Editing a nanobody against plasmid stabilization system protein ParE

The target is ParE from Algoriphagus: MRIHFTEEAWNSLDKTTDFYLFELDIPAFIVDKIIRELLKKVQLLVENPYLGQKEPFLSHLGKNHRRIFYMNIKIIYRIEEDELYITDFFDSRQNPSKMKS

The starting nanobody, numbered sequentially along its chain, is: QVQLVETGGGLVQAGGSLRLSCAASGNISSIFLMGWFRQAPGKQRELVAAIFISGRPAYADSVKGRFTISRDNTKGSVYLQMNSLKPEDTAVYYCAAYSISSSVELTTYWGRGTQVTVSS

The predicted pose of the binder on its target:
């Protein structure tokens, strides 16, 4: 199964990385490790695409969005035509209404 | 693979300016984040500035308003304009690039570093 990152997913990763590095002052080598572990969680979805549960906050979109977690980060994804789309790396400390498809 | 080469370091008086350049070569299409780190003698390497594939910059508090990071979208080059330099900015400055492969693996590439010395 092929994995795709949406533009929204990249933007949300940018915001989360910036928040960790410069708002929380997390050392860069720790943030690097967080990103590496986050990407390992994304890799698990190739082998287990239904591992995440349905995301009720996005159910109104009708696209069967699912979620898994790493630390305070919700990884939002959907499966479409046997391909996996990562749509958000939502930090749980943000307002849930800002999640994107 | 990616290779990174820094240029533009040197000796400058406090209050002066320098512009660092980082040239990336190789498989640069996989790079999503580039940045500048610095390491002063006896200290840990710290992040100075980063620029994302989107073009969005981010800065450490100690350099905000004095340093500007930019990139050339066509060349894979990243620049750090350093103004109002202080003796505490003295360090070896390293260019870094973060690459995500199609198999979702992160690889970090480092330059060899360029010395910046700010005299009081």
């Amino acid at each position: 199964m092929r994995i795709h990152f949406t533009e929204e997913a990249w933007n949300s990763l940018d915001k989360t990385t910036d928040f960790y590095l410069f708002e929380l002052d997390i050392p860069a080598f720790i943030v690097d490790k967080i990103i590496r572990e986050l990407l390992k969680k994304v890799q698990l979805l190739v082998e287990n695409p239904y591992l995440g549960q349905k995301e009720p906050f996005l159910s109104h979109l009708g696209k069967n969005h699912r979620r898994i977690f790493y630390m305070n980060i919700k990884i939002i994804y959907r499966i479409e035509e046997d391909e996996l789309y990562i749509t958000d790396f939502f930090d749980s400390r943000q307002n849930p209404s800002k999640m994107k498809s | 693979q990616v290779q990174l080469v820094e240029t533009g370091g040197g000796l400058v008086q406090a209050g002066g300016s320098l512009r660092l350049s980082c040239a990336a070569s190789g498989n640069i299409s996989s790079i999503f984040l580039m940045g500048w780190f610095r390491q002063a003698p006896g200290k840990q390497r710290e992040l100075v500035a980063a620029i994302f594939i989107s073009g969005r910059p981010a800065y450490a508090d100690s350099v905000k308003g004095r340093f500007t990071i930019s990139r050339d979208n066509t060349k894979g080059s990243v620049y750090l304009q350093m103004n109002s330099l202080k003796p505490e900015d003295t360090a070896v400055y390293y260019c870094a690039a973060y690459s995500i492969s199609s198999s979702v693996e992160l690889t970090t590439y480092w330059g060899r570093g360029t010395q910046v010395t700010v005299s009081s």

Every structure and binding effect described here is a computational prediction, not a measurement.

1. L33R and V104A, placed in the starting design, shift predicted binding favorably. In CDR1, Leu33 has no steady contact, whereas Arg33 forms a salt bridge with target Asp32 and packs against Ile35. In CDR3, the smaller Ala104 trades target Phe5 and Leu39 for Ile3, keeping Val42 and a backbone hydrogen bond to Gln43. The charge pair may help, but the binder also shifts, and neither edit is tested alone. Both are carried forward.

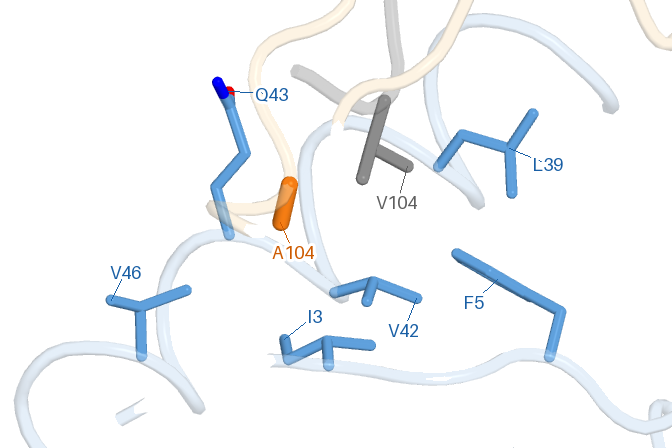
V104A, with the old side chain gray, the new one orange, and target residues including Ile3, Val42 and Gln43 blue. Here and below, any dashes link polar atoms that lie close in one sampled model; the discussion ignores those that don't recur across predictions.

2. According to the prediction, A58G and S103T make the binder worse at holding the target. Ala58 in CDR2 rests against target Leu21, a contact that glycine gives up. Position 103 in CDR3 only grazes the target, as serine or threonine. The lost packing may matter in this pose, but the two effects cannot be separated. Neither edit is kept.

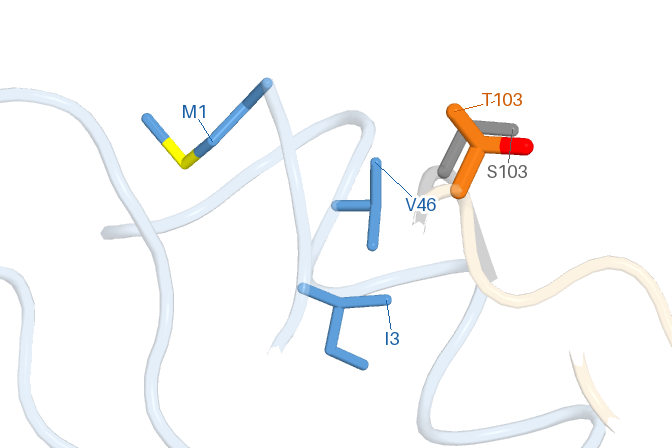
S103T beside target Met1, Ile3 and Val46.

3. The predicted consequence of F52K, A104Q and E105L is greatly weakened binding. Phe52 in CDR2 lies against target Leu13, Asp14, Thr17 and Ile35, Ala104 sits by target Val42, and Glu105 makes little contact. The candidate cannot be placed reliably, so lost aromatic packing and crowding at binder position 104 are only possible explanations. It is set aside.

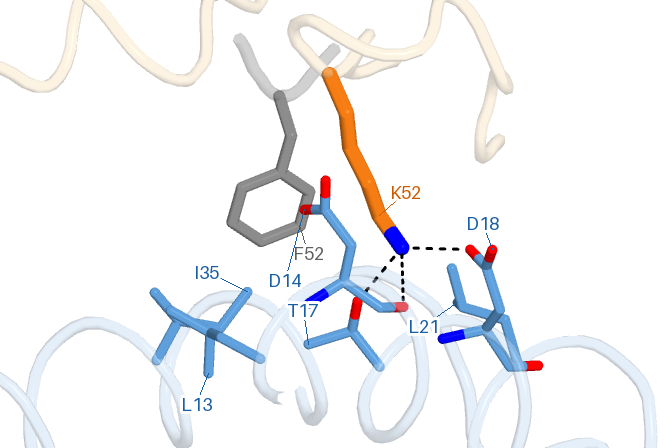
F52K among target residues including Leu13, Asp14, Thr17 and Ile35.

4. L106Q is worth a look, because it severely impairs predicted binding. Leu106 in CDR3 packs against target Arg36 and Leu39. The model finds no dependable pose with glutamine, whose polar amide presumably suits a leucine and the hydrocarbon stem of an arginine poorly. The binder keeps Leu106.

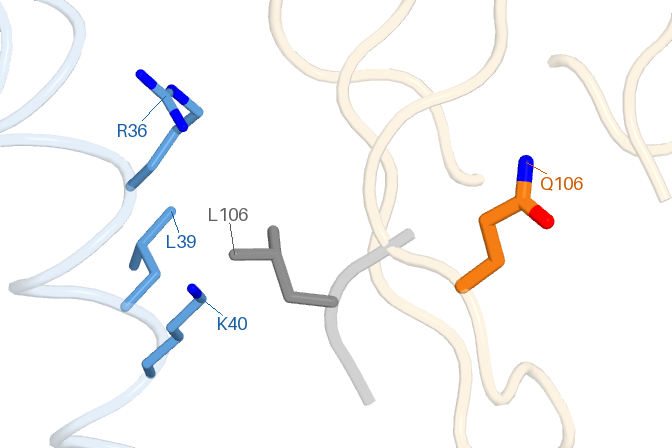
L106Q laid onto the earlier design's pose, with target Arg36, Leu39 and Lys40.

5. F32I, placed in the best design so far, shifts modelled binding sharply for the worse. Phe32 in CDR1 contacts target Trp10 and Leu39, and with isoleucine the binder's placement becomes uncertain. Both side chains are hydrophobic, which suggests that this site needs the reach or flat face of an aromatic ring. Phe32 stays.

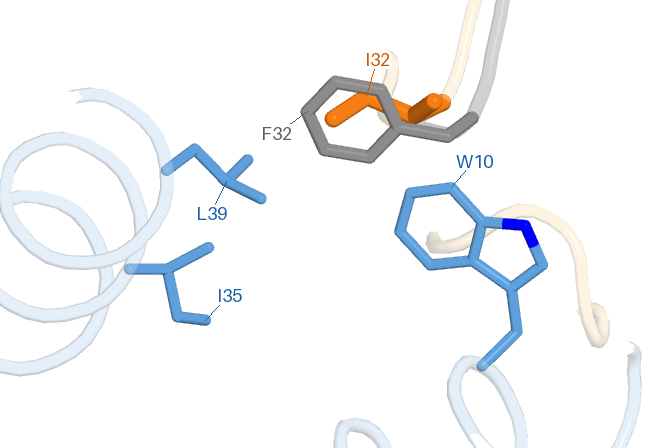
F32I near target Trp10, Ile35 and Leu39.

6. I53R, A58G and S102P are predicted to make the binder far better at holding the target. Ile53 in CDR2 has no lasting contact, but Arg53 pairs with target Glu7, lies against Trp10 and makes a backbone hydrogen bond to Asp14. Gly58 gives up packing with target Leu21, and Pro102, lacking an amide hydrogen, loses a backbone bond to target Ile3. The pose shifts, bringing framework Phe37 onto target Ala28 and framework Leu47 onto target Leu21 and Phe22. The gain belongs to the three edits together, and all are carried forward.

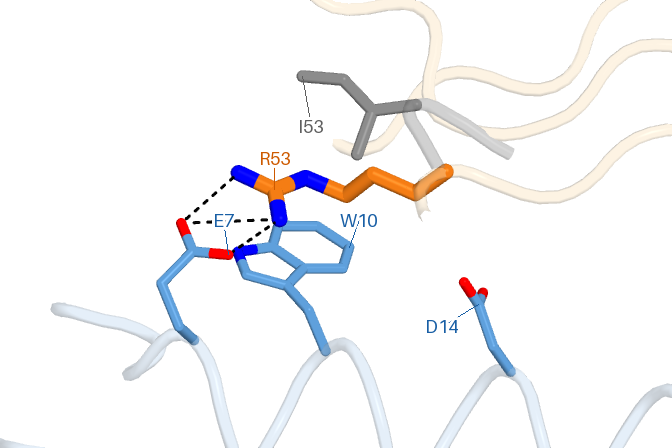
I53R with target Glu7, Trp10 and Asp14.

7. The computed consequence of R53K, S54R and S103I is much weaker binding. Lys53 holds none of the arginine's contacts here, while Arg54 and Ile103 lose backbone hydrogen bonds to target Asp14 and Gln43, respectively. The binder moves, and its framework Leu47 leaves target Leu21 and Phe22. Replacing two small serines with bulky residues may unseat the loops. The edits are dropped.

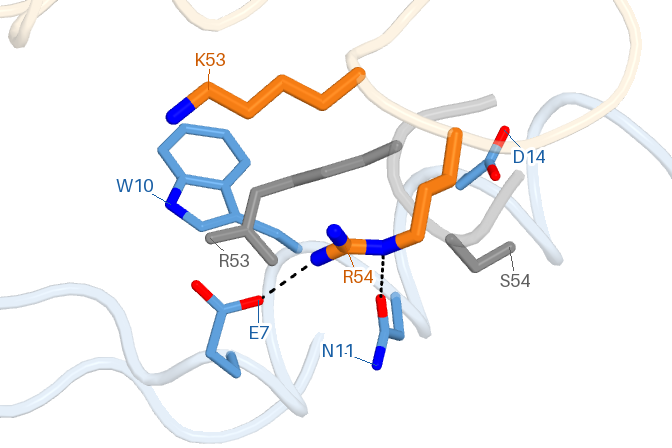
R53K and S54R near target Glu7, Trp10, Asn11 and Asp14.

8. R53F with E105R deserves a look, because the pair greatly impairs predicted binding. Phe53 still meets target Trp10 but loses the bonds to Glu7 and Asp14. Arg105 remains peripheral, yet its CDR3 neighbors lose contacts with target Ile35, Leu39 and Gln43. Either loop could be responsible, and neither edit is kept.

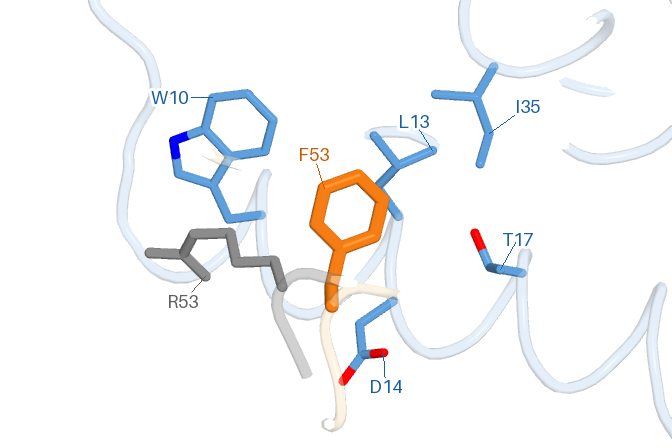
R53F, with the old binder laid onto the new pose, near target Trp10, Leu13 and Asp14.

9. R53N and Y98M, introduced into the best design so far, give a large unfavorable shift in predicted binding. Asparagine lacks the charge and length that Arg53 offers target Glu7, and methionine removes the CDR3 ring resting on target Asp32. Without a trustworthy pose, the cause remains open. The candidate is discarded.

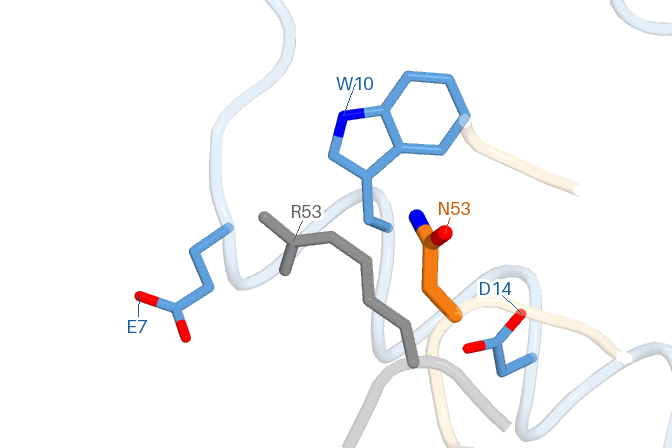
R53N beside target Glu7, Trp10 and Asp14.

10. According to the prediction, A50D, F52N and R56Y leave the binder about as good at holding the target. In CDR2, Asp50 brings a like charge near target Asp18, and Tyr56 loses the salt bridge to that residue. Asn52 packs less widely than phenylalanine but hydrogen-bonds to the same aspartate. Elsewhere, binder Arg33 switches from target Asp32 to Asp14, and binder Phe32 gains target Leu13. Gains may offset losses, and the edits are not adopted.

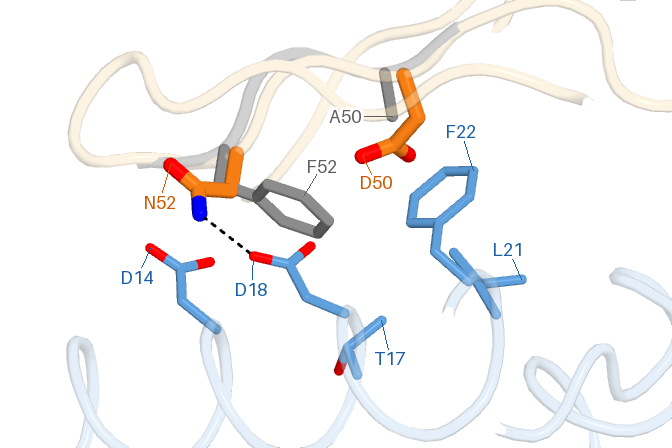
F52N and A50D with target residues including Asp14, Asp18 and Phe22.

11. The expected consequence of Y59M is weakened binding. Both tyrosine and methionine at this CDR2 position only brush target Phe22, so the local contacts do not explain the result. Binder Ala104 loses its packing against target Leu39, which hints at an indirect effect. Tyr59 is retained.

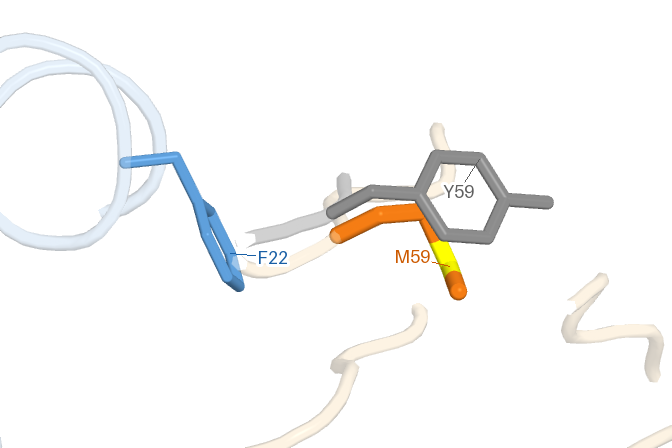
Y59M next to target Phe22.

12. G58D merits attention, because it strongly impairs modelled binding. Binder Gly58 lies just within reach of target Asp18 and Phe22. No reliable pose emerges for the candidate, but a carboxylate would plausibly be unwelcome beside another acid and a nonpolar ring. Gly58 stays.

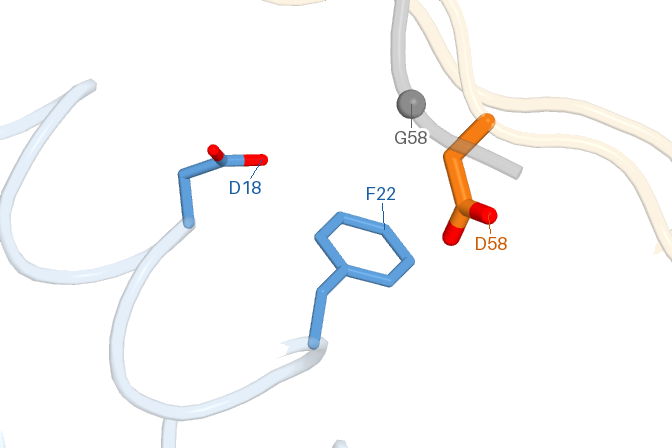
G58D near target Asp18 and Phe22.

13. F32W, placed in the best design so far, shifts predicted binding favorably. Binder Phe32 packs only against target Trp10 in this pose, while Trp32 also reaches Leu13, Thr17 and Ile35 and hydrogen-bonds to Asp14. Binder Ser54 and Tyr98 gain hydrogen bonds to target Asp14 and Asp32, respectively. The larger indole appears to fill the site better while supplying a polar NH, consistent with the loss seen for the smaller isoleucine. The edit is carried forward.

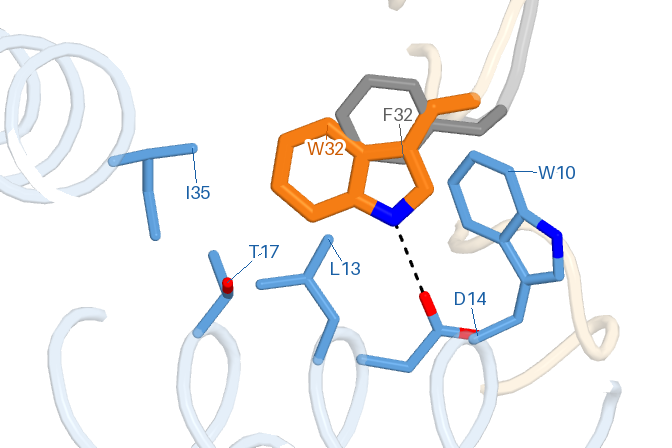
F32W among target Trp10, Leu13, Asp14, Thr17 and Ile35.

14. In the prediction, R33L and R53P make the binder no better or worse at holding the target. The salt bridges to target Asp32 and Glu7 disappear, as do hydrogen bonds from binder Ser54 and Tyr98. Binder Thr108 gains hydrogen bonds to target Asp32 and Arg36, which may compensate. Neither arginine seems indispensable in this setting, although both are retained.

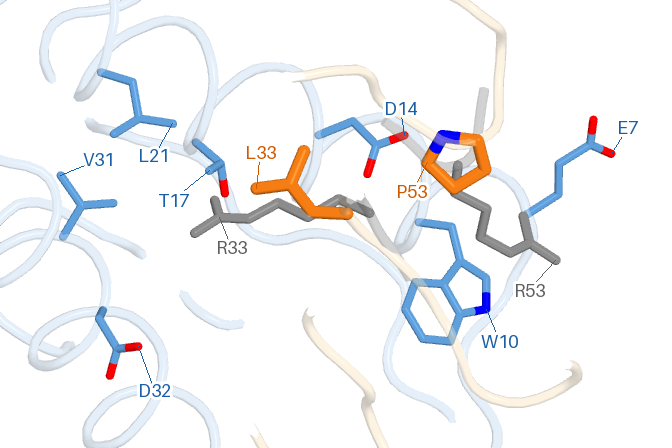
R53P and R33L with target residues including Glu7, Trp10, Asp14 and Asp32.

15. The predicted consequence of F52T, R53F and S54T is weaker binding. Thr52 keeps target Asp14 but gives up Thr17, Asp18 and Phe22, while binder Phe53 and Thr54 both settle against target Asn11. The pose shifts, and binder Arg33 trades target Asp32 for Asp14. The new packing apparently fails to repay the losses, though no single edit can be blamed. None is kept.

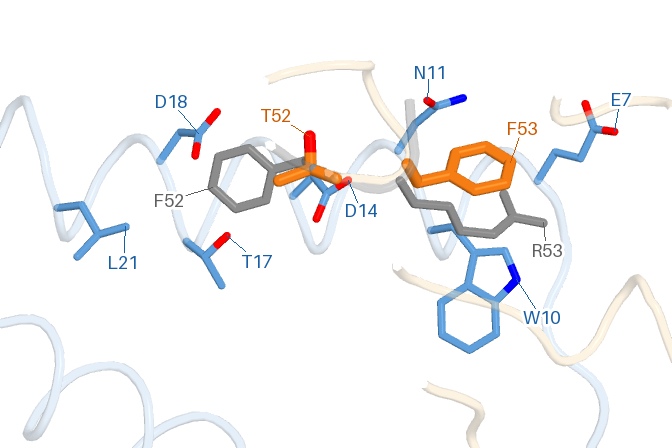
R53F and F52T near target residues including Trp10, Asn11, Asp14 and Thr17.

16. G58D with L106F is worth examining, because the pair severely impairs computed binding. Phe106 leaves target Ile35 and spreads over Arg36, Leu39, Lys40 and Gln43, and binder Asp58 meets target Ala28. Meanwhile, binder Arg53 and Ser54 lose their hydrogen bonds to target Asp14. G58D alone is very damaging in candidate 12, so phenylalanine need not be at fault. Both edits are dropped.

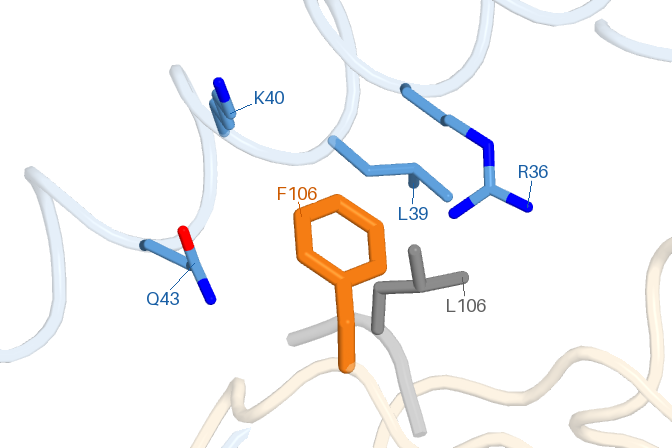
L106F, with the old binder laid onto the new pose, beside target Arg36, Leu39, Lys40 and Gln43.

17. Y98W and S103G, placed in the best design so far, leave predicted binding about where it was. Trp98 packs against and hydrogen-bonds to target Asp32 just as tyrosine does, so either polar aromatic seems to serve. Gly103 adds a backbone hydrogen bond to target Gln43 without evident benefit. The edits are not carried forward.

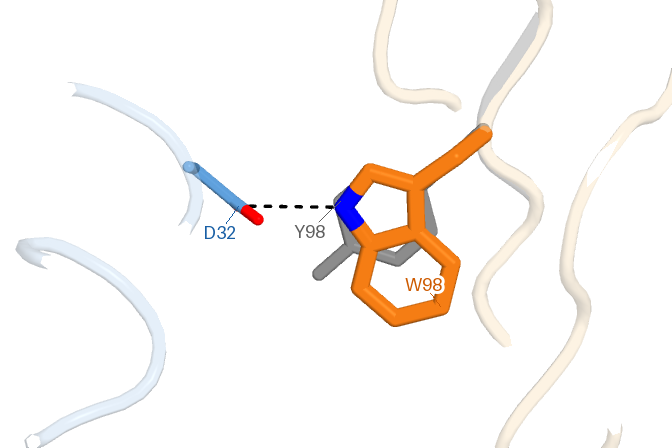
Y98W against target Asp32.

18. According to the prediction, S54T makes little difference to the binder's hold on the target. Threonine preserves the hydroxyl group and the hydrogen bonding to target Asp14, and it adds packing against Asn11. The shared bonding probably matters more than the extra methyl group. Ser54 stays.

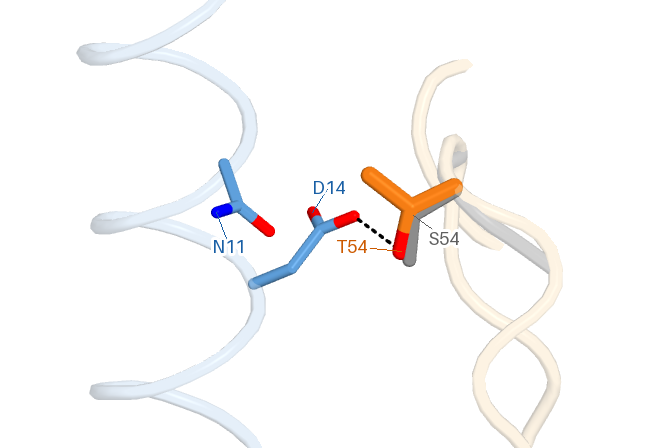
S54T with target Asn11 and Asp14.

19. The modelled consequence of R53K is essentially preserved binding. Lys53 loses the salt bridge to target Glu7 but keeps the packing against Trp10 and the backbone bond to Asp14. This suggests that the bridge contributes little, and that the loss in candidate 7 involves the accompanying edits or the earlier background. Arg53 is retained.

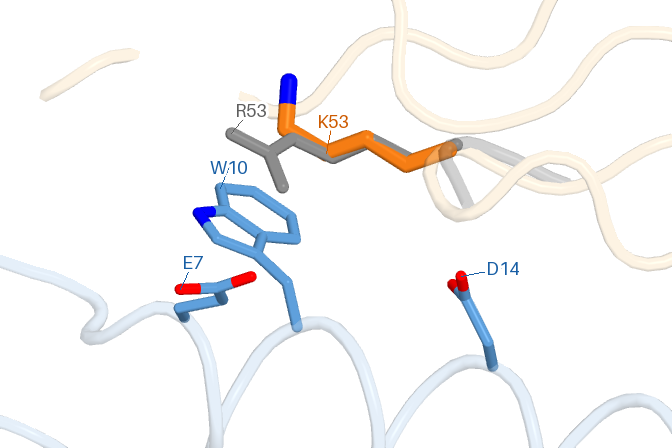
R53K beside target Glu7, Trp10 and Asp14.

The best design overall is candidate 13, which carries F32W, L33R, I53R, A58G, S102P and V104A. It is predicted to bind far better than the starting nanobody, with a confidently modelled interface.

Its sequence is: QVQLVETGGGLVQAGGSLRLSCAASGNISSIWRMGWFRQAPGKQRELVAAIFRSGRPGYADSVKGRFTISRDNTKGSVYLQMNSLKPEDTAVYYCAAYSISPSAELTTYWGRGTQVTVSS

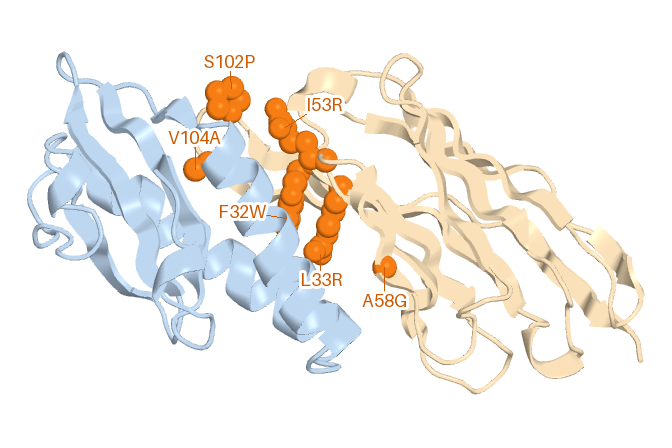
The final complex, with the target pale blue, the binder pale orange, and side chains that differ from the start as orange spheres.

The predictions favor a binder that covers the nonpolar surface of ParE's helices while hydrogen-bonding to target Asp14. The clearest evidence supports a large aromatic at binder position 32, best tryptophan, against target Trp10, Leu13 and Ile35, and a nonpolar leucine at binder position 106 beside target Arg36. Binder Ile100 and Ala104 cover target Leu39, while binder Leu47, Ala50 and Phe52 gather around target Phe22. A small hydroxyl side chain suits binder position 54, and tyrosine or tryptophan at 98 suits target Asp32.

Binder Arg33 and Arg53 arrive in favorable combinations, the latter with Gly58 and Pro102, but their salt bridges appear replaceable. The single edits the predictions disfavor are aspartate at binder position 58, glutamine at 106, isoleucine at 32 and, less severely, methionine at 59. Lysine or threonine at 52 and bulky residues at 54 or 104 also call for caution, although they are tested only alongside other edits.